The target is a bacterial cobalt-precorrin-8 methylmutase.

Target sequence: MRQITNLGRNIENKSFSIIDEEAGPHSFAQEEWEVVRRIIHATADFDYKNITKIHPQAIDSGIQALKKGCPIVCDVQMILSGLNPERLKVYGCKTYCFISDEDVIENAKRKNSTRAIESIQKANSFNLLNESIIVIGNAPTALLEIEKLIRQEGIKPALIVGVPVGFVSAKESKESILKLEYYNVTSIPYILTMGRKGGSTIAVAILHALLLLSSKRGER

Starting minibinder sequence: GIDYNKLFDKIIKFGEERGILPPNFAKNFREEYVEDGVITEEAFKIFLAFFKILFFEFIYWNFN

The structures and the direction of each change in binding are computed predictions, unchecked by experiment.

## Mutant 1: N28M

N28M, in the binder's second helix, leaves predicted binding about the same as in the starting design. Asparagine hydrogen-bonds to target S81, whereas methionine lies against target Q77 and S81 without that bond. The added packing may offset the lost polar contact. The starting design remains the incumbent.

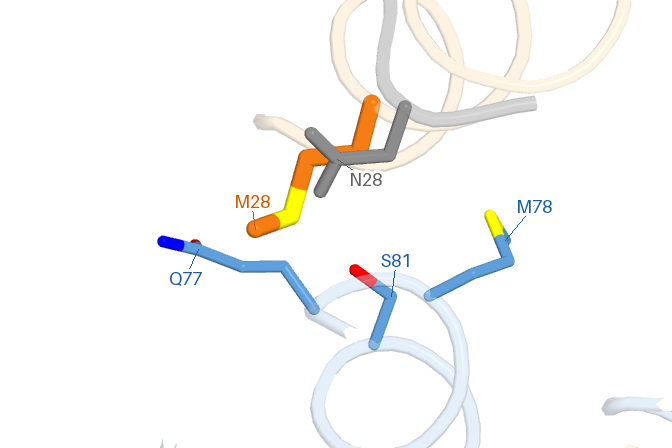
N28M with target Q77, M78 and S81, showing the old side chain in gray, the new one in orange and the target's residues in blue. In every panel, a dashed line is a polar contact in that particular model; the text goes by what most predictions agree on, which may be fewer bonds.

## Mutant 2: F50A

F50A, in the third helix, is predicted to impair binding. The phenylalanine ring covers a patch formed by target M78, S200, T201 and V204. The alanine mutant cannot be placed with confidence, so its contacts are unknown, but a methyl group probably leaves much of that patch bare. F50 stays.

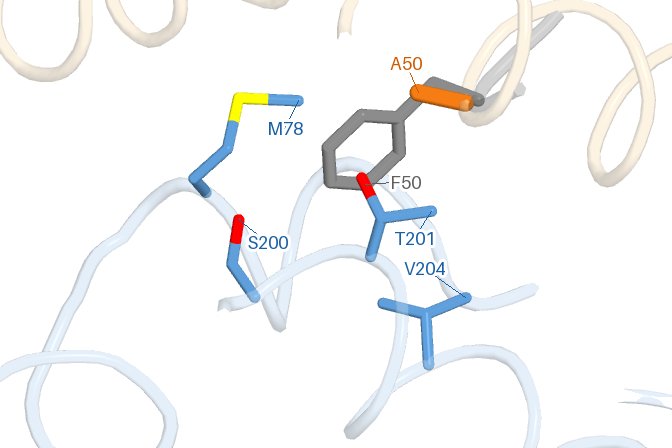
F50A with target M78, S200, T201 and V204.

## Mutant 3: F25Q

With F25Q in the second helix, predicted affinity is lower. Phenylalanine rests on target M78, while glutamine hydrogen-bonds to target S81, and binder N28 loses its own bond to that serine. Binder Y33 now meets M78, and binder F50 exchanges target S200 for G82. A likely reading is that a good aromatic contact with methionine is given up while S81 merely changes partners. The substitution is dropped.

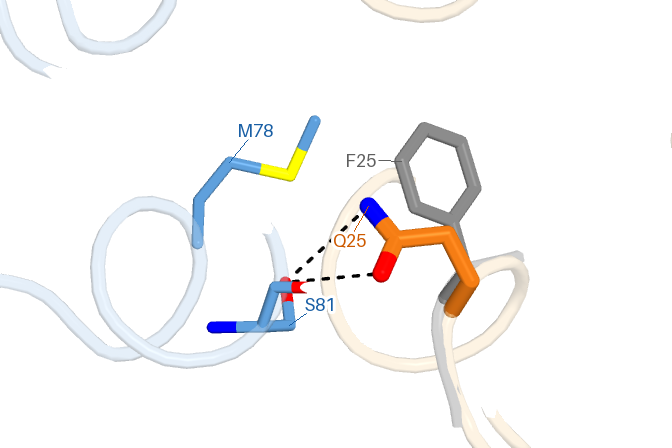
F25Q beside target M78 and S81.

## Mutant 4: K52L

The third-helix substitution K52L is predicted to be harmless. Lysine lies against target H41 and hydrogen-bonds to its backbone. Leucine makes no lasting contact, although binder N28 picks up target Q77. The lysine's interactions seem to add little, perhaps because water solvates it about as well. With nothing gained overall, the incumbent keeps K52.

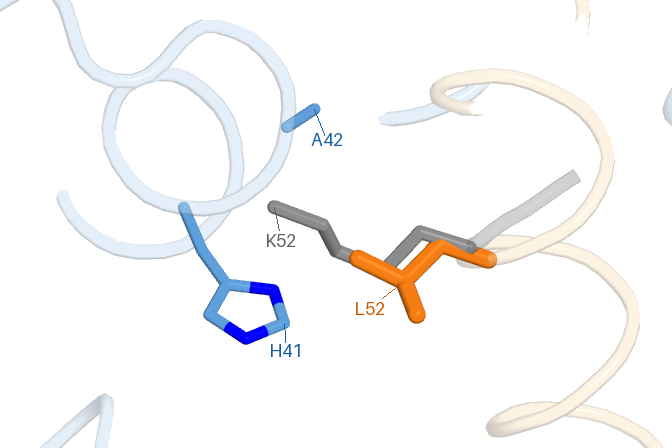
K52L with target H41 and A42.

## Mutant 5: N62W

N62W, near the end of the third helix, makes no real difference to predicted affinity. Asparagine has no stable partner on the target, and tryptophan reaches target M1. Chain termini are often mobile, which may be why this extra contact brings no benefit. It is not carried forward.

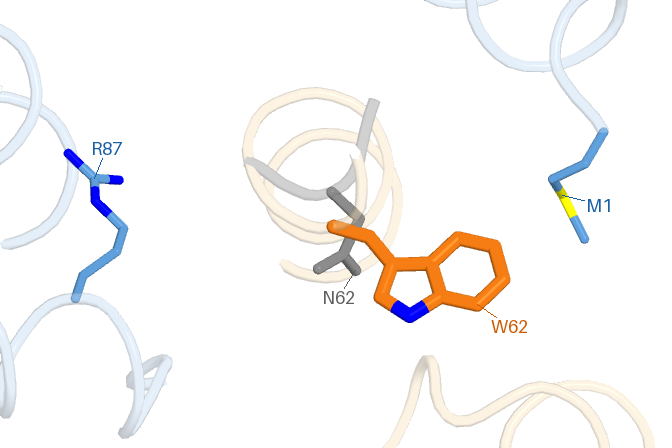
N62W with target M1 and R87.

## Mutant 6: L54D

The L54D mutant, altered in the third helix, is a far poorer predicted binder. Leucine sits against target G82, where the absence of a side chain lets a nonpolar group approach the helix backbone. No reliable arrangement emerges for the mutant. Aspartate would plausibly have to shed water and bury its charge there without a partner. L54 is retained.

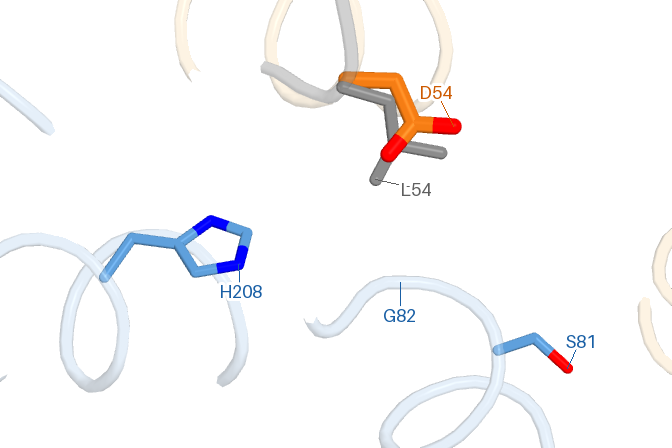
L54D with target S81, G82 and H208.

## Mutant 7: N28D

N28D, in the second helix, is predicted to improve binding. Aspartate keeps the hydrogen bond to target S81 and also packs against that residue, while binder P22 loses its packing there. A carboxylate is a good acceptor for a serine hydroxyl, so a snugger pairing may be responsible, though the contacts change only modestly. This mutant becomes the incumbent.

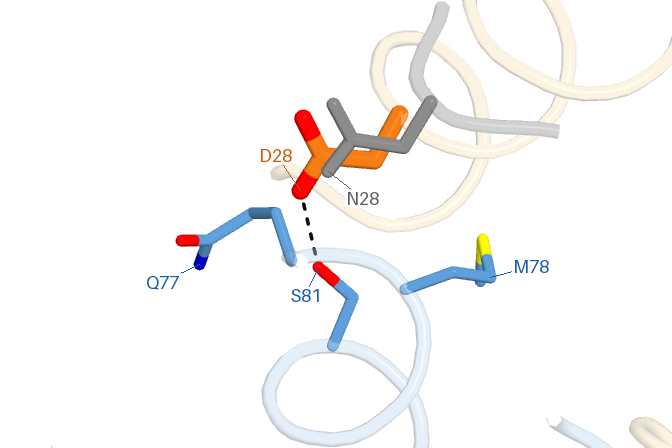
N28D beside target Q77, M78 and S81.

## Mutant 8: P22Q

Predicted binding is stronger with P22Q, in the loop before the second helix. In the incumbent, proline only grazes target S81 and L83, whereas glutamine settles against P85 in a target loop. The longer side chain may reach surface that proline cannot, and a less constrained backbone could also help. The incumbent now carries N28D and P22Q.

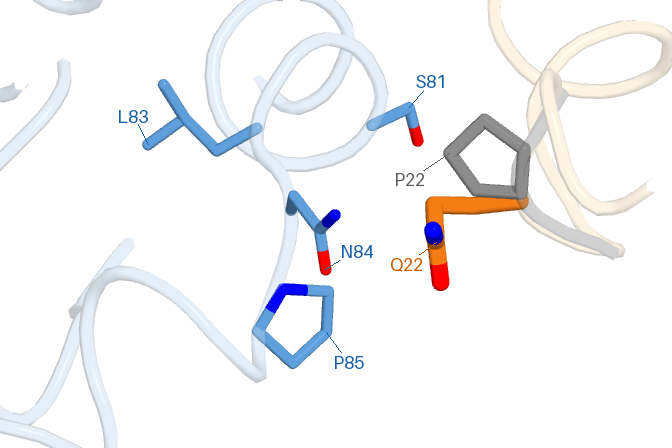
P22Q with target S81, L83, N84 and P85.

## Mutant 9: F55L

F55L, in the third helix, is predicted to be neutral. Neither side chain holds a contact with the target, so exchanging one hydrophobic residue for another here appears to leave the interface alone. The incumbent keeps F55.

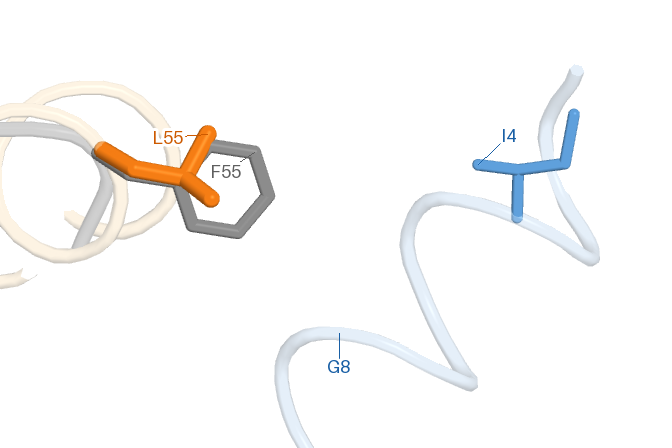
F55L with target I4 and G8.

## Mutant 10: F50H

F50H, in the third helix, gives a poorer predicted binder. Histidine touches target M78, S200, T201 and V204, as phenylalanine does, and adds hydrogen bonds to S200 and T201, including the latter's backbone. Binder E57 also gains packing against target R87. The new bonds probably fail to repay the cost of burying a polar ring. Together with F50A, this suggests that the site favors both bulk and nonpolar character, and F50 stays.

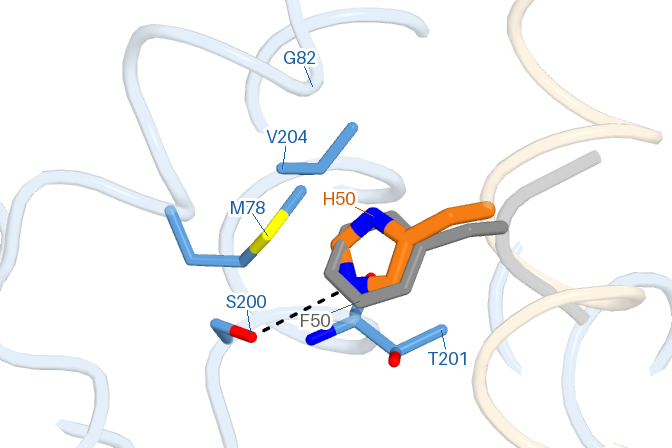
F50H among target M78, G82, S200, T201 and V204.

## Mutant 11: E32T

Predicted affinity holds steady with E32T in the second helix. Threonine preserves the contact with target M78 but lacks glutamate's hydrogen bond to target S200, and binder A49 comes to rest on target T201. Either the bond is worth little or the new packing makes up for it. The incumbent is unchanged.

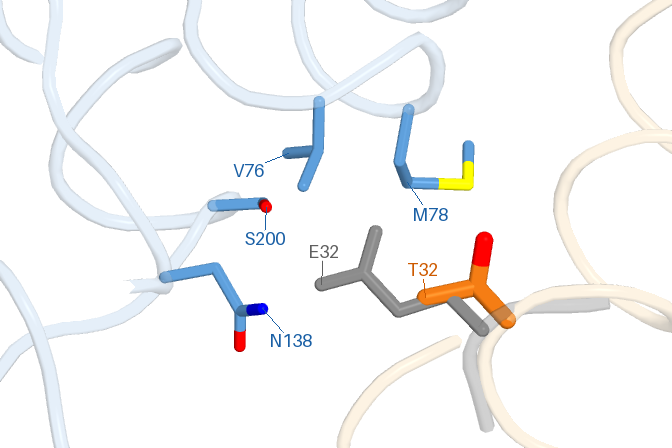
E32T with target V76, M78, N138 and S200.

## Mutant 12: Y33I

The second-helix mutant Y33I is neither a better nor a poorer predicted binder. Isoleucine still meets target M78 but has no hydroxyl to bond with target S200. Binder E32 meanwhile gains contacts with target V76 and Q77, including a hydrogen bond to the Q77 backbone. These may compensate, so the result does not show that tyrosine contributes nothing. Y33 is kept.

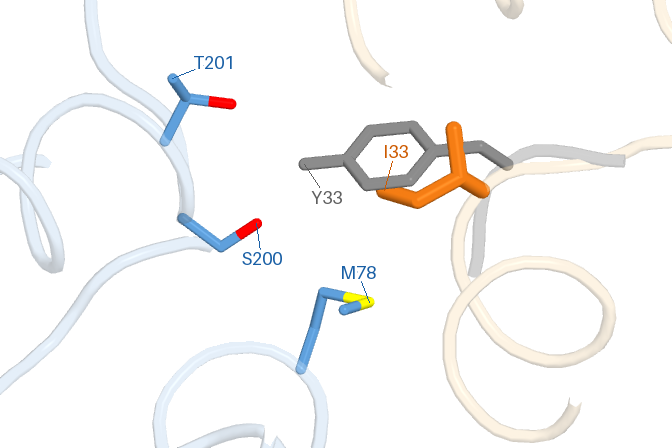
Y33I with target M78, S200 and T201.

## Mutant 13: D28T

D28T, in the second helix, is predicted to be harmless. In the current incumbent, aspartate lies against target Q77, M78 and S81 and hydrogen-bonds to S81, all of which threonine reproduces. Binder E32 adds a bond to the backbone of target M78, and binder A49 meets target T201. A negative charge therefore seems unnecessary at this position, but threonine offers no advantage and D28 stays.

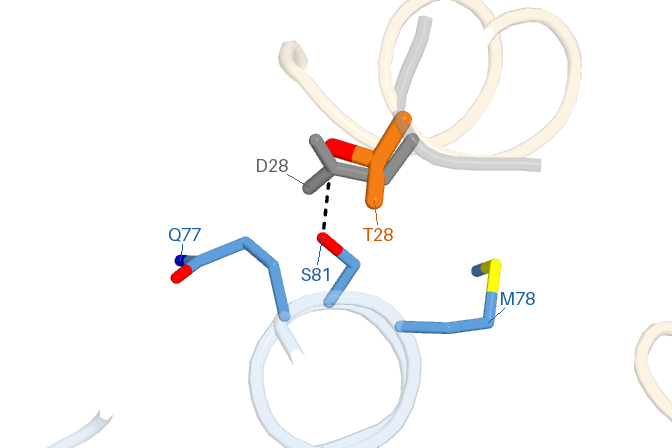
D28T beside target Q77, M78 and S81.

## Mutant 14: D28S

With D28S at the same position, predicted binding is essentially unchanged. Serine keeps the packing against target Q77 and M78 and the hydrogen bond to target S81, which also gains a bond from binder N24. Aspartate, threonine and serine all offer an oxygen on a short side chain. So does asparagine, however, and the contacts do not fully explain why aspartate outranks it. The incumbent stands.

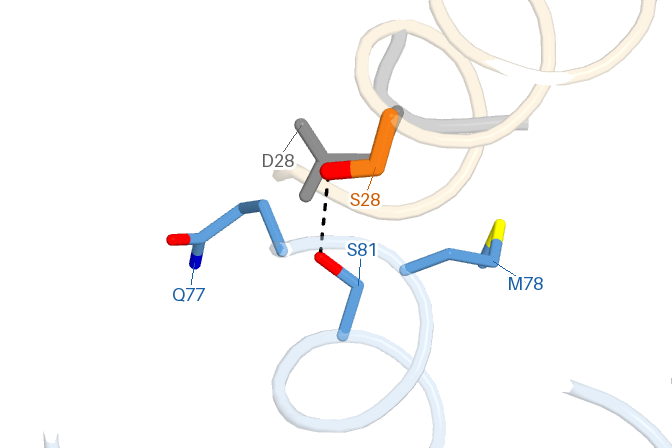
D28S beside target Q77, M78 and S81.

## Mutant 15: N24L

N24L, early in the second helix, is predicted neither to improve nor to impair binding. Asparagine and leucine both just brush target S81, so the position is probably too peripheral for its polarity to matter much. The substitution is not adopted.

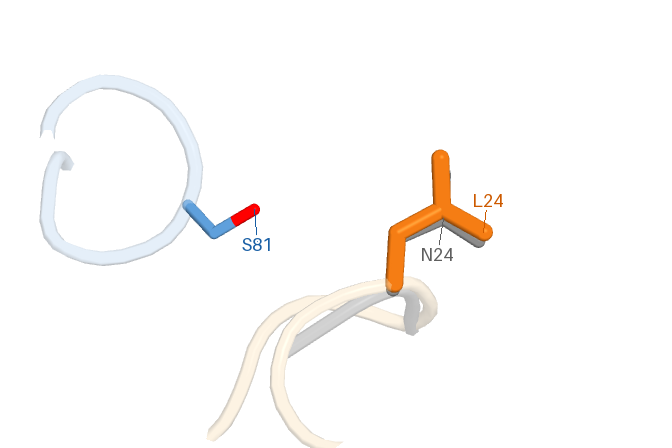
N24L with target S81.

## Mutant 16: W61R

W61R, late in the third helix, is predicted to be harmful. Tryptophan lies against target R87 and S215, and arginine leaves both for target N84. Binder Q22 gains hydrogen bonds to the target backbone at L80, S81 and L83, evidently without making up the loss. A broad indole ring suits the side of an arginine, whereas a second positive charge may be repelled by R87. W61 is retained.

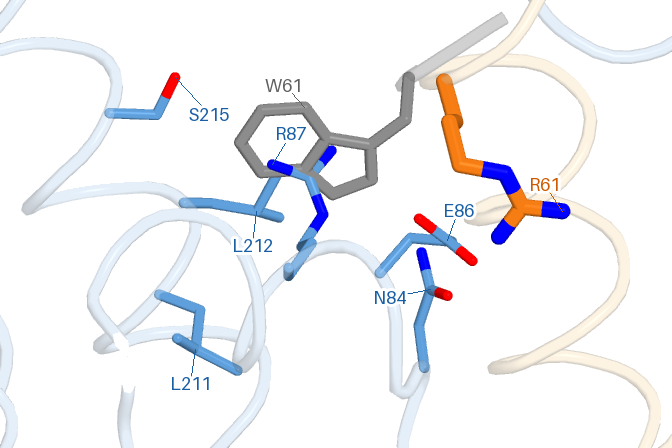
W61R with target N84, E86, R87, L211, L212 and S215.

## Mutant 17: A49L

Predicted binding is weaker with A49L in the third helix. Like alanine, leucine makes only glancing contact with target A42 and T201, but binder I53, a turn away, loses target V204 and picks up T201. The extra bulk may displace this well-seated neighbor while adding no useful packing of its own. A49 stays.

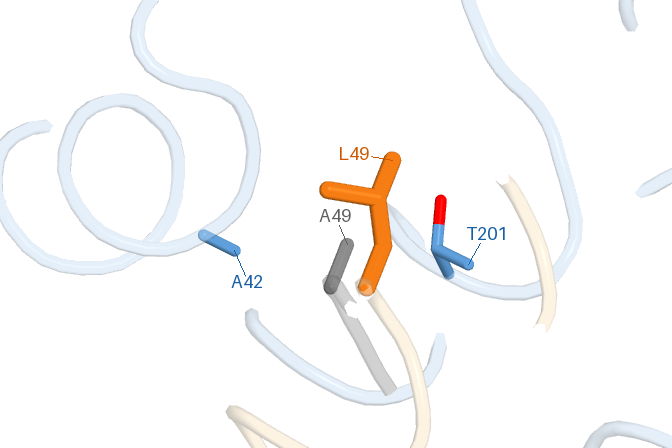
A49L with target A42 and T201.

## The resulting design

The best design overall is mutant 8, which carries N28D and P22Q and is a far better predicted binder than the starting design.

Final sequence: GIDYNKLFDKIIKFGEERGILQPNFAKDFREEYVEDGVITEEAFKIFLAFFKILFFEFIYWNFN

Its interface is modelled with confidence. The binder's second helix gathers around target M78 and S81, and the preceding loop reaches target P85. The third helix runs from the target's S200–H208 stretch past H41 toward its N-terminus.

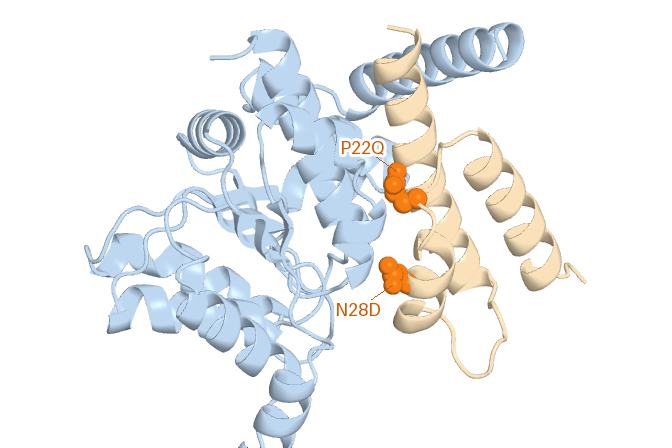
The whole final complex, with the target in pale blue, the binder in pale orange and the side chains changed by P22Q and N28D as orange spheres.

## What this target wants from a binder

The predictions favor large hydrophobic side chains at the binder positions that carry the interface: F25 on target M78, F50 on the M78/S200/T201/V204 patch, L54 over G82, and W61 against R87 and S215. Binder I53 and F56 also pack broadly, and binder E57 forms a salt bridge with target R87, but no mutant tests these directly.

Beside that core, the predictions favor glutamine at binder position 22, reaching target P85, and aspartate at 28, bonded to target S81, with threonine or serine doing about as well as aspartate. Binder positions 24, 32, 33, 52, 55 and 62 each tolerate the one alternative tried, without predicted gain.

The change most strongly disfavored is aspartate at binder position 54. The predictions also argue against a small or polar residue at 50, glutamine at 25, arginine at 61 and added bulk at 49. At the core positions tested, they favor keeping hydrophobic packing over trading it for extra hydrogen bonds.